Q: A tryptophan near the N terminus marks the site on this target, a helix-turn-helix type 11 domain-containing protein from Lactococcus. The binder is an antibody Fv, numbered sequentially along each chain.

Target: MEREWYKDLRTKEELGEFLKVSDSTITRHIDEMKKSAKFSEYIHEYSKKILRIEFLGYCQFLEEKESKRKKML

Starting Fv: VH: QVQLVQSGAEVKKPGSSVKVSCEASGVTSNLYFLSWVRQAPGQGLEWMGGILMVGRAANYAQKFQGRVTITADGLTSTVYMELSRLRSEDTAVYFCARALLLYDDSDDDRFIWGQGTMVTVSA VL: DIQMTQSPSSLSASVGDRVTITCRASQSISSSLNWYQQKPGKAPSLLIFSASNLKSGVPSRFSGSGSGTDFTLTISSLQPEDFATYYCQQNYALPLTFGQGTKVEIK

Here is the predicted structure of the unmutated complex.
Amino acid sequence: MEREWYKDLRTKEELGEFLKVSDSTITRHIDEMKKSAKFSEYIHEYSKKILRIEFLGYCQFLEEKESKRKKML
Amino acid sequence: QVQLVQSGAEVKKPGSSVKVSCEASGVTSNLYFLSWVRQAPGQGLEWMGGILMVGRAANYAQKFQGRVTITADGLTSTVYMELSRLRSEDTAVYFCARALLLYDDSDDDRFIWGQGTMVTVSA
Amino acid sequence: DIQMTQSPSSLSASVGDRVTITCRASQSISSSLNWYQQKPGKAPSLLIFSASNLKSGVPSRFSGSGSGTDFTLTISSLQPEDFATYYCQQNYALPLTFGQGTKVEIK
Repeated sequence: MEREWYKDLRTKEELGEFLKVSDSTITRHIDEMKKSAKFSEYIHEYSKKILRIEFLGYCQFLEEKESKRKKML
Repeated sequence: QVQLVQSGAEVKKPGSSVKVSCEASGVTSNLYFLSWVRQAPGQGLEWMGGILMVGRAANYAQKFQGRVTITADGLTSTVYMELSRLRSEDTAVYFCARALLLYDDSDDDRFIWGQGTMVTVSA
Repeated sequence: DIQMTQSPSSLSASVGDRVTITCRASQSISSSLNWYQQKPGKAPSLLIFSASNLKSGVPSRFSGSGSGTDFTLTISSLQPEDFATYYCQQNYALPLTFGQGTKVEIK
């Protein structure tokens, strides 16, 4: 779907490059999102080698993790 | 009600740097992108770069790559823009502007602007 | 980079006139276009987002249309408070880019 720059589907590599996050961290986050009822809908696995992540969905995941960390402090 | 409040006017000499701040009050979420836009006297609007607050990821217009740095303090919701190697043509009003990433039809503050910071570069 | 070209650069009009400002993108931006109004000495303010959606509190005499590359801002009956400079801005891709502006002056 053609929308604003932050609503596109992205590869794991594109997310890591934009957000300055290591490949291992992105992989861990995607695994966490797949296991979440809330965030799993943002992960699109078209084949074993083709994975796409909704950019805005990943941003919401990160914001929730940051919010939980602040509450624990 | 969310507001963007910028630091005060600056007078700078050529070759120096300036650092302008933009503090967001009333913010409840980091799901926004904060841009810096400048306007030289009598001229139009020019996007310099911005920062995605979740993750602190900055992106810059090619013209300013290497001269501009945008950073954020997540605890205070303050974004900074530093422009180095100033020249007289950098004389402008510098605005911060915030765009919500997630909003609905009732959100009045999805795109808001700071009041602007005048930076004058003169010998 | 996506270039935004506004037309005209300036215009003179009277209260009650219908004013049309156009904005052309160098490539398709779908409907990802905002319109801003700026008065002298002030920050810009949002009028229209996503090409045609009027921001809450903006008078209904303002309307926006278009998608793809060609967009239009229309003021159906110009009021004294509408004398300002208007900018389009694409929100489709980074870097974000603005049209050069259209100054609407009193005749």

What is the evidence, and where does the Fv sit?

A: Every binding verdict comes from a computed assessment of a predicted structure, and neither is measured. VH lies against target Trp5, Phe18, Leu19 and the helix spanning Phe55 to Glu66, while VL meets Arg3 to Trp5 and Phe18. Each mutant is compared with the incumbent, the best design so far.

Q: VH Leu102, in CDR-H3, rests against target Gln60. Does L102F improve or worsen binding?

A: It worsens predicted binding. The ring keeps Gln60 and reaches Leu56, so added contact does not explain the result.

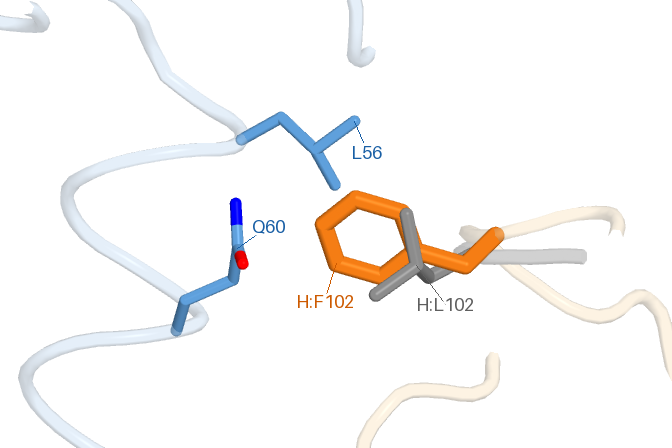
VH L102F beside target Leu56 and Gln60, with the old side chain gray, the new one orange and target residues blue. Throughout, dashed lines are the polar contacts of just the one model drawn; the text counts only contacts that most of the models share.

Q: VH Thr28, in CDR-H1, grazes target Glu63. How would T28H change the interaction?

A: It likely wouldn't change it. Histidine makes no lasting contact, suggesting a peripheral position.

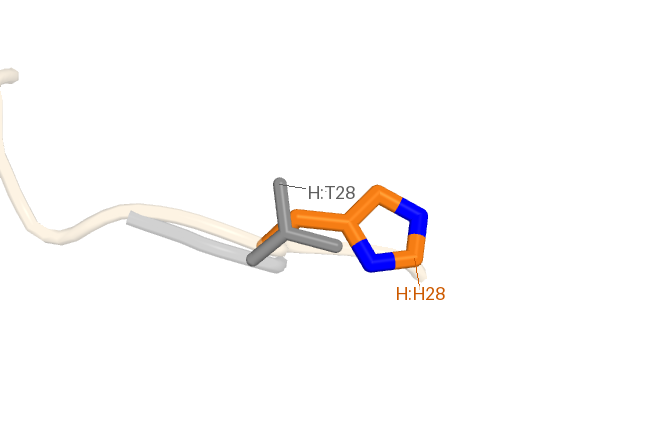
VH T28H, with no target residue close enough to draw.

Q: VH Ser29 also skims target Glu63. Imagine a version differing only by S29T. How would its affinity compare?

A: Predicted affinity is comparable. Threonine hydrogen-bonds to Glu63, but such a bond may merely replace one to water.

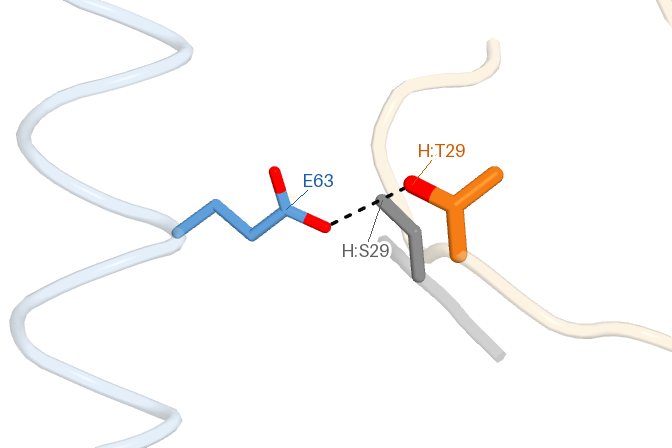
VH S29T beside target Glu63.

Q: VH Leu101 nestles among target Tyr6, Leu56 and Cys59. Is L101W predicted to strengthen or weaken binding?

A: It is predicted to weaken it greatly. Tryptophan holds no stable contact, probably because this hydrophobic recess is too small for it.

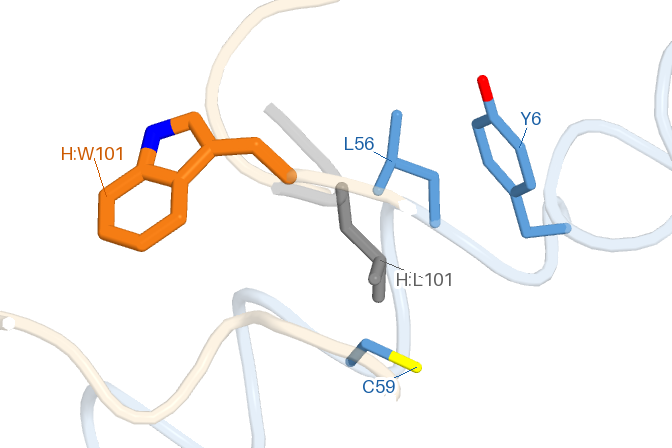
VH L101W with target Tyr6, Leu56 and Cys59.

Q: Does VH L101Y, replacing the same leucine, improve or worsen binding?

A: It sharply worsens predicted binding. Tyrosine also loses the recess. VH Leu102 takes over Tyr6 and Cys59, and VH Asn59 meets Phe18, apparently without compensating. Aromatic bulk seems a poor fit.

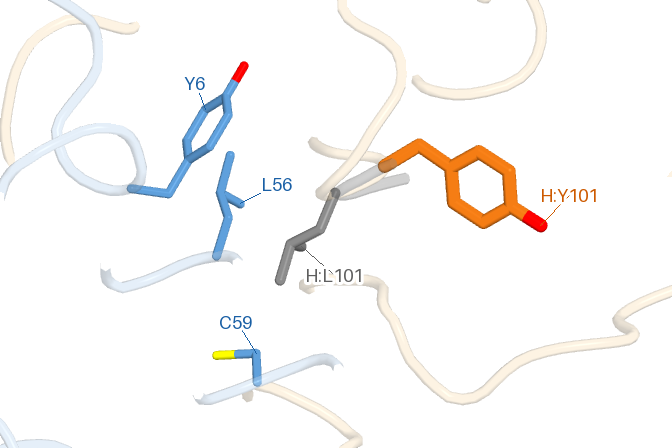
VH L101Y with target Tyr6, Leu56 and Cys59.

Q: VH Leu31 lies across target Cys59, Gln60 and Glu63. How would L31P change the interaction?

A: It is expected to weaken it severely. Proline retains only Cys59, and VH Asn30 loses its hydrogen bond to Glu66. The short, rigid residue probably covers less helix and distorts CDR-H1.

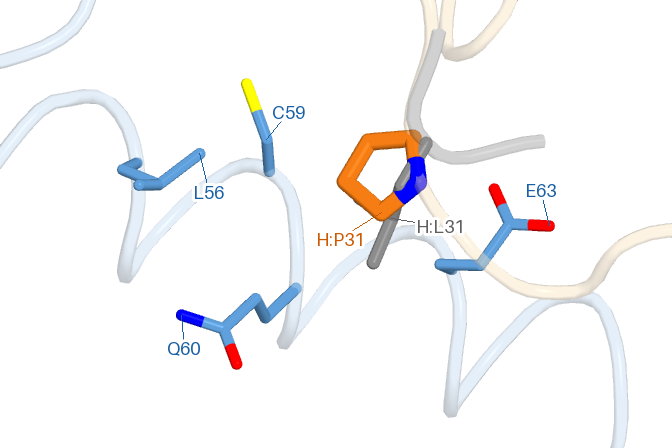
VH L31P facing target Leu56, Cys59, Gln60 and Glu63.

Q: VH Val54 touches target Cys59, Leu62 and Glu63, and VH Arg56 forms a salt bridge with Glu66. VL Tyr92 contacts Arg3 and bonds backbone to backbone with Trp5. How would affinity compare with VH V54I/R56G plus VL Y92F?

A: Predicted affinity is lower. Isoleucine and phenylalanine preserve their contacts, but the salt bridge goes, as does VH Asn30's bond to Glu66, while VH Ser29 and Asn30 gain bonds to Glu63. Releasing Glu66 may be the cost, though no mutation is isolated.

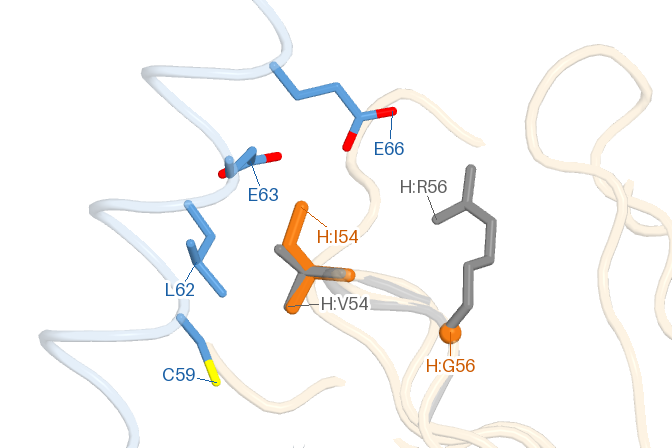
VH V54I/R56G near target Cys59, Leu62, Glu63 and Glu66.

Q: VL Ser50, in CDR-L2, brushes target Glu4. Is S50K predicted to strengthen or weaken binding?

A: Neither; predicted binding stays about the same. Lysine lands near the like-charged Lys7, and VH Asn30 gains a backbone bond to Glu63. The effects may be small or may cancel.

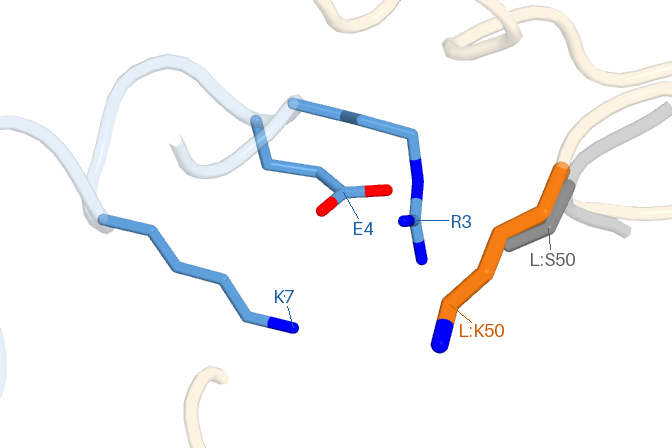
VL S50K near target Arg3, Glu4 and Lys7.

Q: VL Leu94, in CDR-L3, leans on target Trp5 and Phe18. Does L94I improve or worsen binding?

A: It looks neutral in the prediction. Isoleucine keeps Trp5 and gives up Phe18, which VH Asn59 picks up, perhaps evening things out.

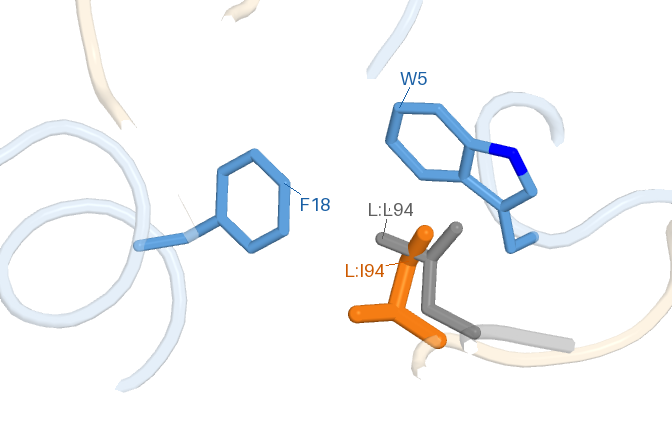
VL L94I beside target Trp5 and Phe18.

Q: VH Leu31 covers target Cys59, Gln60 and Glu63, VH Leu52 meets Phe18 and Phe55, and VL Ser32 touches Glu4. How would VH L31W/L52E plus VL S32R change the interaction?

A: It is expected to weaken it drastically. No reliable binding arrangement emerges, so new contacts cannot be read. Burying a carboxylate against phenylalanines is a plausible penalty, but any of the mutations could contribute.

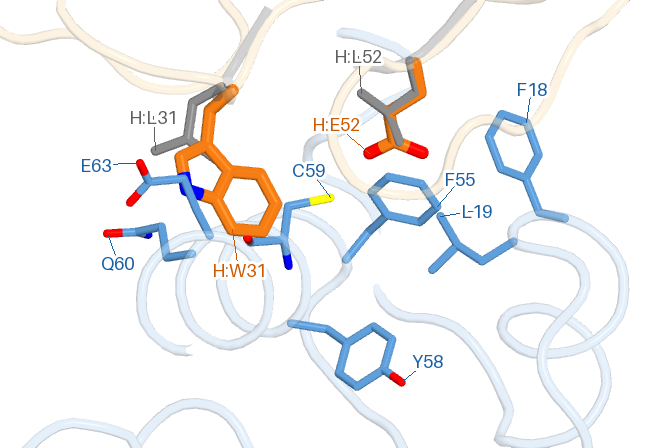
VH L31W/L52E laid onto the earlier design's pose, near target Phe18, Phe55, Cys59 and Glu63.

Q: VH Ser29 and VL Ser30 only skim target Glu63 and Glu2, respectively, while VH Leu52 sits against Phe18 and Phe55. How would affinity compare with VH S29L/L52I plus VL S30T?

A: Predicted affinity is lower. VH Leu29 stays marginal, VL Thr30 reaches Arg3, and VH Ile52 trades both phenylalanines for Trp5 and Leu19. VH Ala57 also loses Phe18, and VH Leu101 loses Leu56. Disturbed hydrophobic packing is a likely cause, though the blame cannot be divided.

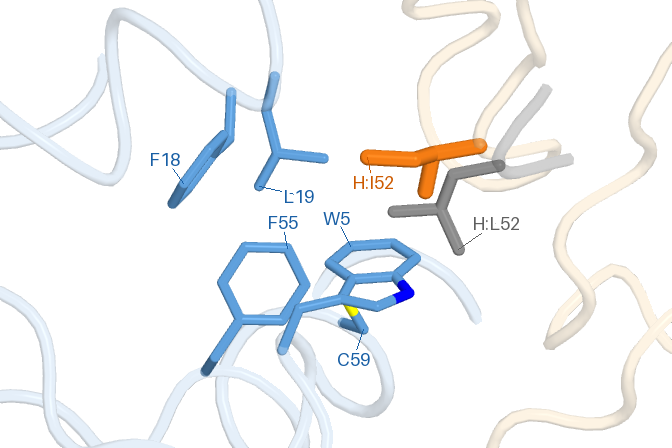
VH L52I among target Trp5, Phe18, Leu19 and Phe55.

Q: Returning to VH Leu102, against target Gln60, is L102N predicted to strengthen or weaken binding?

A: It is predicted to strengthen it, and becomes the incumbent. Asparagine only grazes Tyr6, Lys7 and Leu56, and VH Leu101 loses Leu56. However, VH Tyr103 now lies against Tyr42 and Leu56 and hydrogen-bonds to Glu54. A smaller polar residue may let the loop seat that tyrosine, which neither leucine nor phenylalanine achieves.

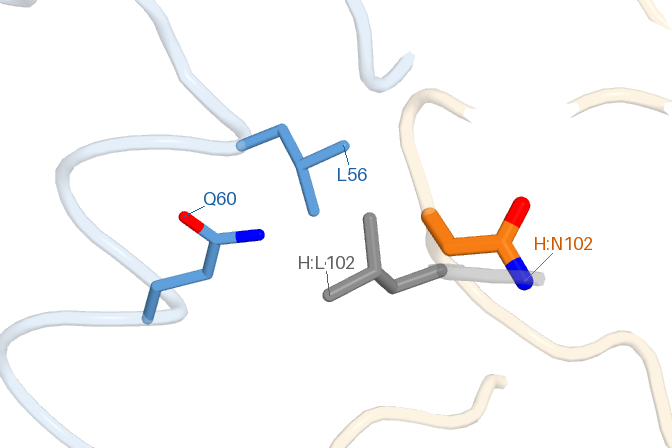
VH L102N near target Leu56 and Gln60.

Q: VL Tyr92 touches target Arg3 and shares a backbone bond with Trp5. Does Y92R improve or worsen binding?

A: It improves predicted binding and is carried forward. Arginine keeps the Trp5 bond, hydrogen-bonds to Arg3's backbone and forms a salt bridge with Asp8. A long cationic side chain seems to suit this acidic segment.

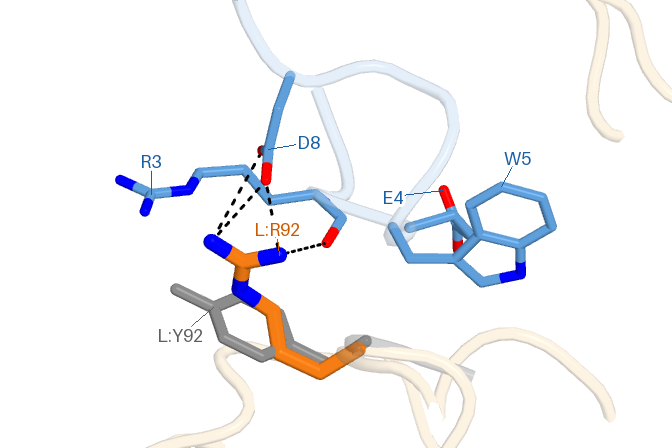
VL Y92R with target Arg3, Glu4, Trp5 and Asp8.

Q: VH Asn30 hydrogen-bonds to target Glu66, while VH Gly55 and VL Ser30 now have no consistent partner. How would VH N30S/G55A plus VL S30G change the interaction?

A: It is expected to strengthen it, and all three join the incumbent. VH Ser30 keeps Glu66, VH Ala55 meets Leu19, and VL Gly30 brushes Glu2. VL Ser32 gains a hydrogen bond to Glu4, while VH Ala57 loses Phe18. The added methyl and bond may help, but the credit belongs to the set.

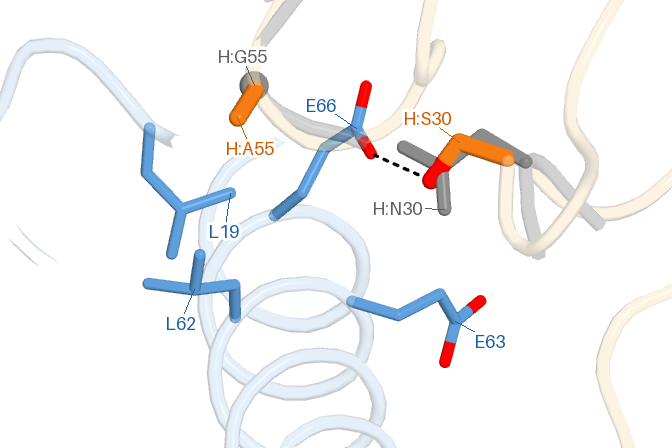
VH N30S/G55A near target Leu19, Leu62, Glu63 and Glu66.

Q: VH Leu52 still contacts target Phe18 and Phe55. How would affinity compare with L52G alone?

A: Predicted affinity is far lower, and the Fv has no dependable modelled position. Removing the side chain probably leaves a cavity at a central hydrophobic anchor.

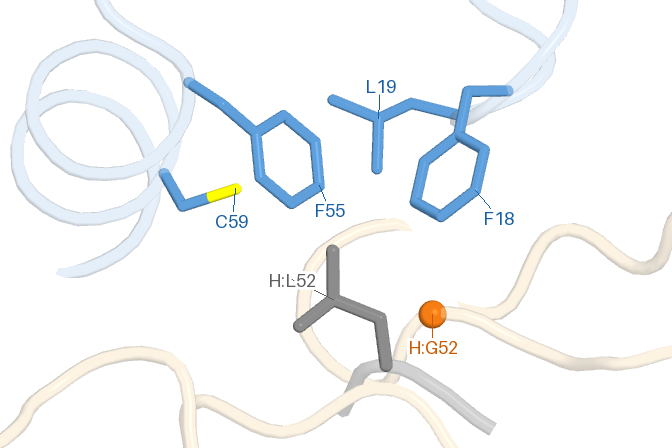
VH L52G facing target Phe18, Leu19, Phe55 and Cys59.

Q: VH Ser30 bonds to target Glu66, VH Leu101 touches Tyr6 and Leu56, and VL Arg92 engages Glu2, Arg3, Trp5 and Asp8. Is VH S30N/L101I plus VL R92Y predicted to strengthen or weaken binding?

A: It is predicted to weaken it greatly. VH Asn30 only skims Glu63 and Glu66, and VL Tyr92 loses the Asp8 bridge and Arg3 backbone bond. VH Ile101 keeps the recess and adds Cys59, but VH Tyr103 leaves Tyr42, Glu54 and Leu56. New bonds from VH Ser29, Asn102 and Tyr103 apparently cannot compensate. Undoing earlier gains probably matters, so isoleucine cannot be judged alone.

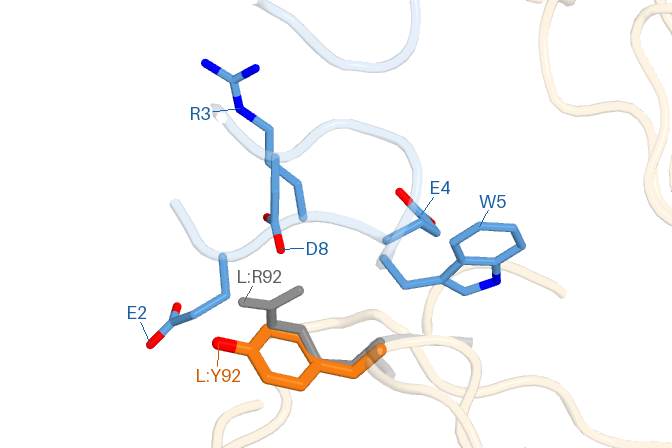
VL R92Y with target Glu2, Arg3, Trp5 and Asp8.

Q: VH Ala57, in CDR-H2, touches target Leu19. Does A57V improve or worsen binding?

A: Neither, by prediction, so the incumbent stays. Valine keeps Leu19 and adds Lys20, but VH Ser30 loses Glu66, VH Leu52 loses Phe18 and VH Ala55 loses Leu19. The extra bulk seems only to redistribute contact.

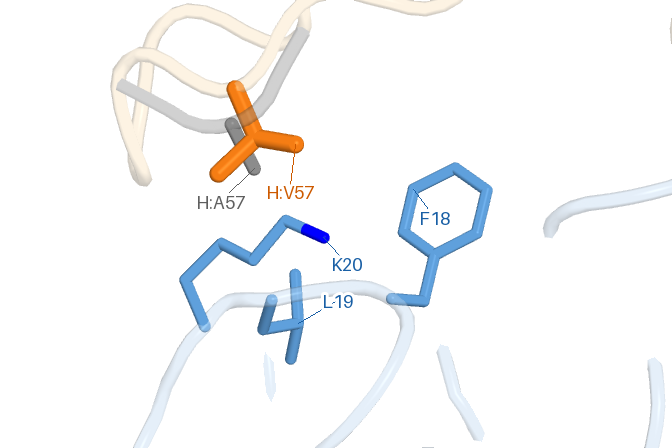
VH A57V near target Phe18, Leu19 and Lys20.

Q: Which design comes out best?

A: The one carrying VH N30S/G55A/L102N and VL S30G/Y92R. Its predicted binding is far better than the start's, with a confidently modelled interface.

Final Fv: VH: QVQLVQSGAEVKKPGSSVKVSCEASGVTSSLYFLSWVRQAPGQGLEWMGGILMVARAANYAQKFQGRVTITADGLTSTVYMELSRLRSEDTAVYFCARALLNYDDSDDDRFIWGQGTMVTVSA VL: DIQMTQSPSSLSASVGDRVTITCRASQSIGSSLNWYQQKPGKAPSLLIFSASNLKSGVPSRFSGSGSGTDFTLTISSLQPEDFATYYCQQNRALPLTFGQGTKVEIK

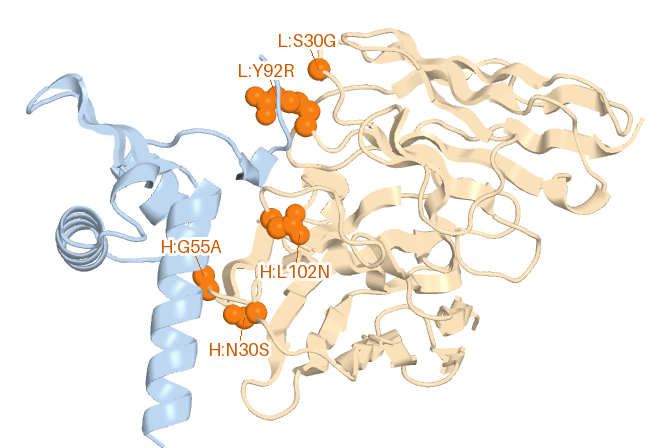
The final complex, with the target pale blue, the binder pale orange and side chains that differ from the start as orange spheres.

Q: What does this target want from a binder?

A: The predictions favor leucines at the hydrophobic core: VH Leu52 against target Phe18 and Phe55, VH Leu101 against Tyr6 and Leu56, and VH Leu31 along the helix at Cys59. Target Trp5 is covered by VH Phe33 and by VL 94, where leucine or isoleucine serves.

Around that core, they favor small, polar VH Asn102, with Tyr103 reaching target Tyr42 and Glu54, and VL Arg92 pairing with Asp8. VH Ser30, VH Ala55 and VL Gly30 are favored as a group. They argue against aromatics at VH 101 or 102, proline at VH 31 and glycine at VH 52, while the substitutions tried singly at VH 28, 29 and 57 and VL 50 offer little.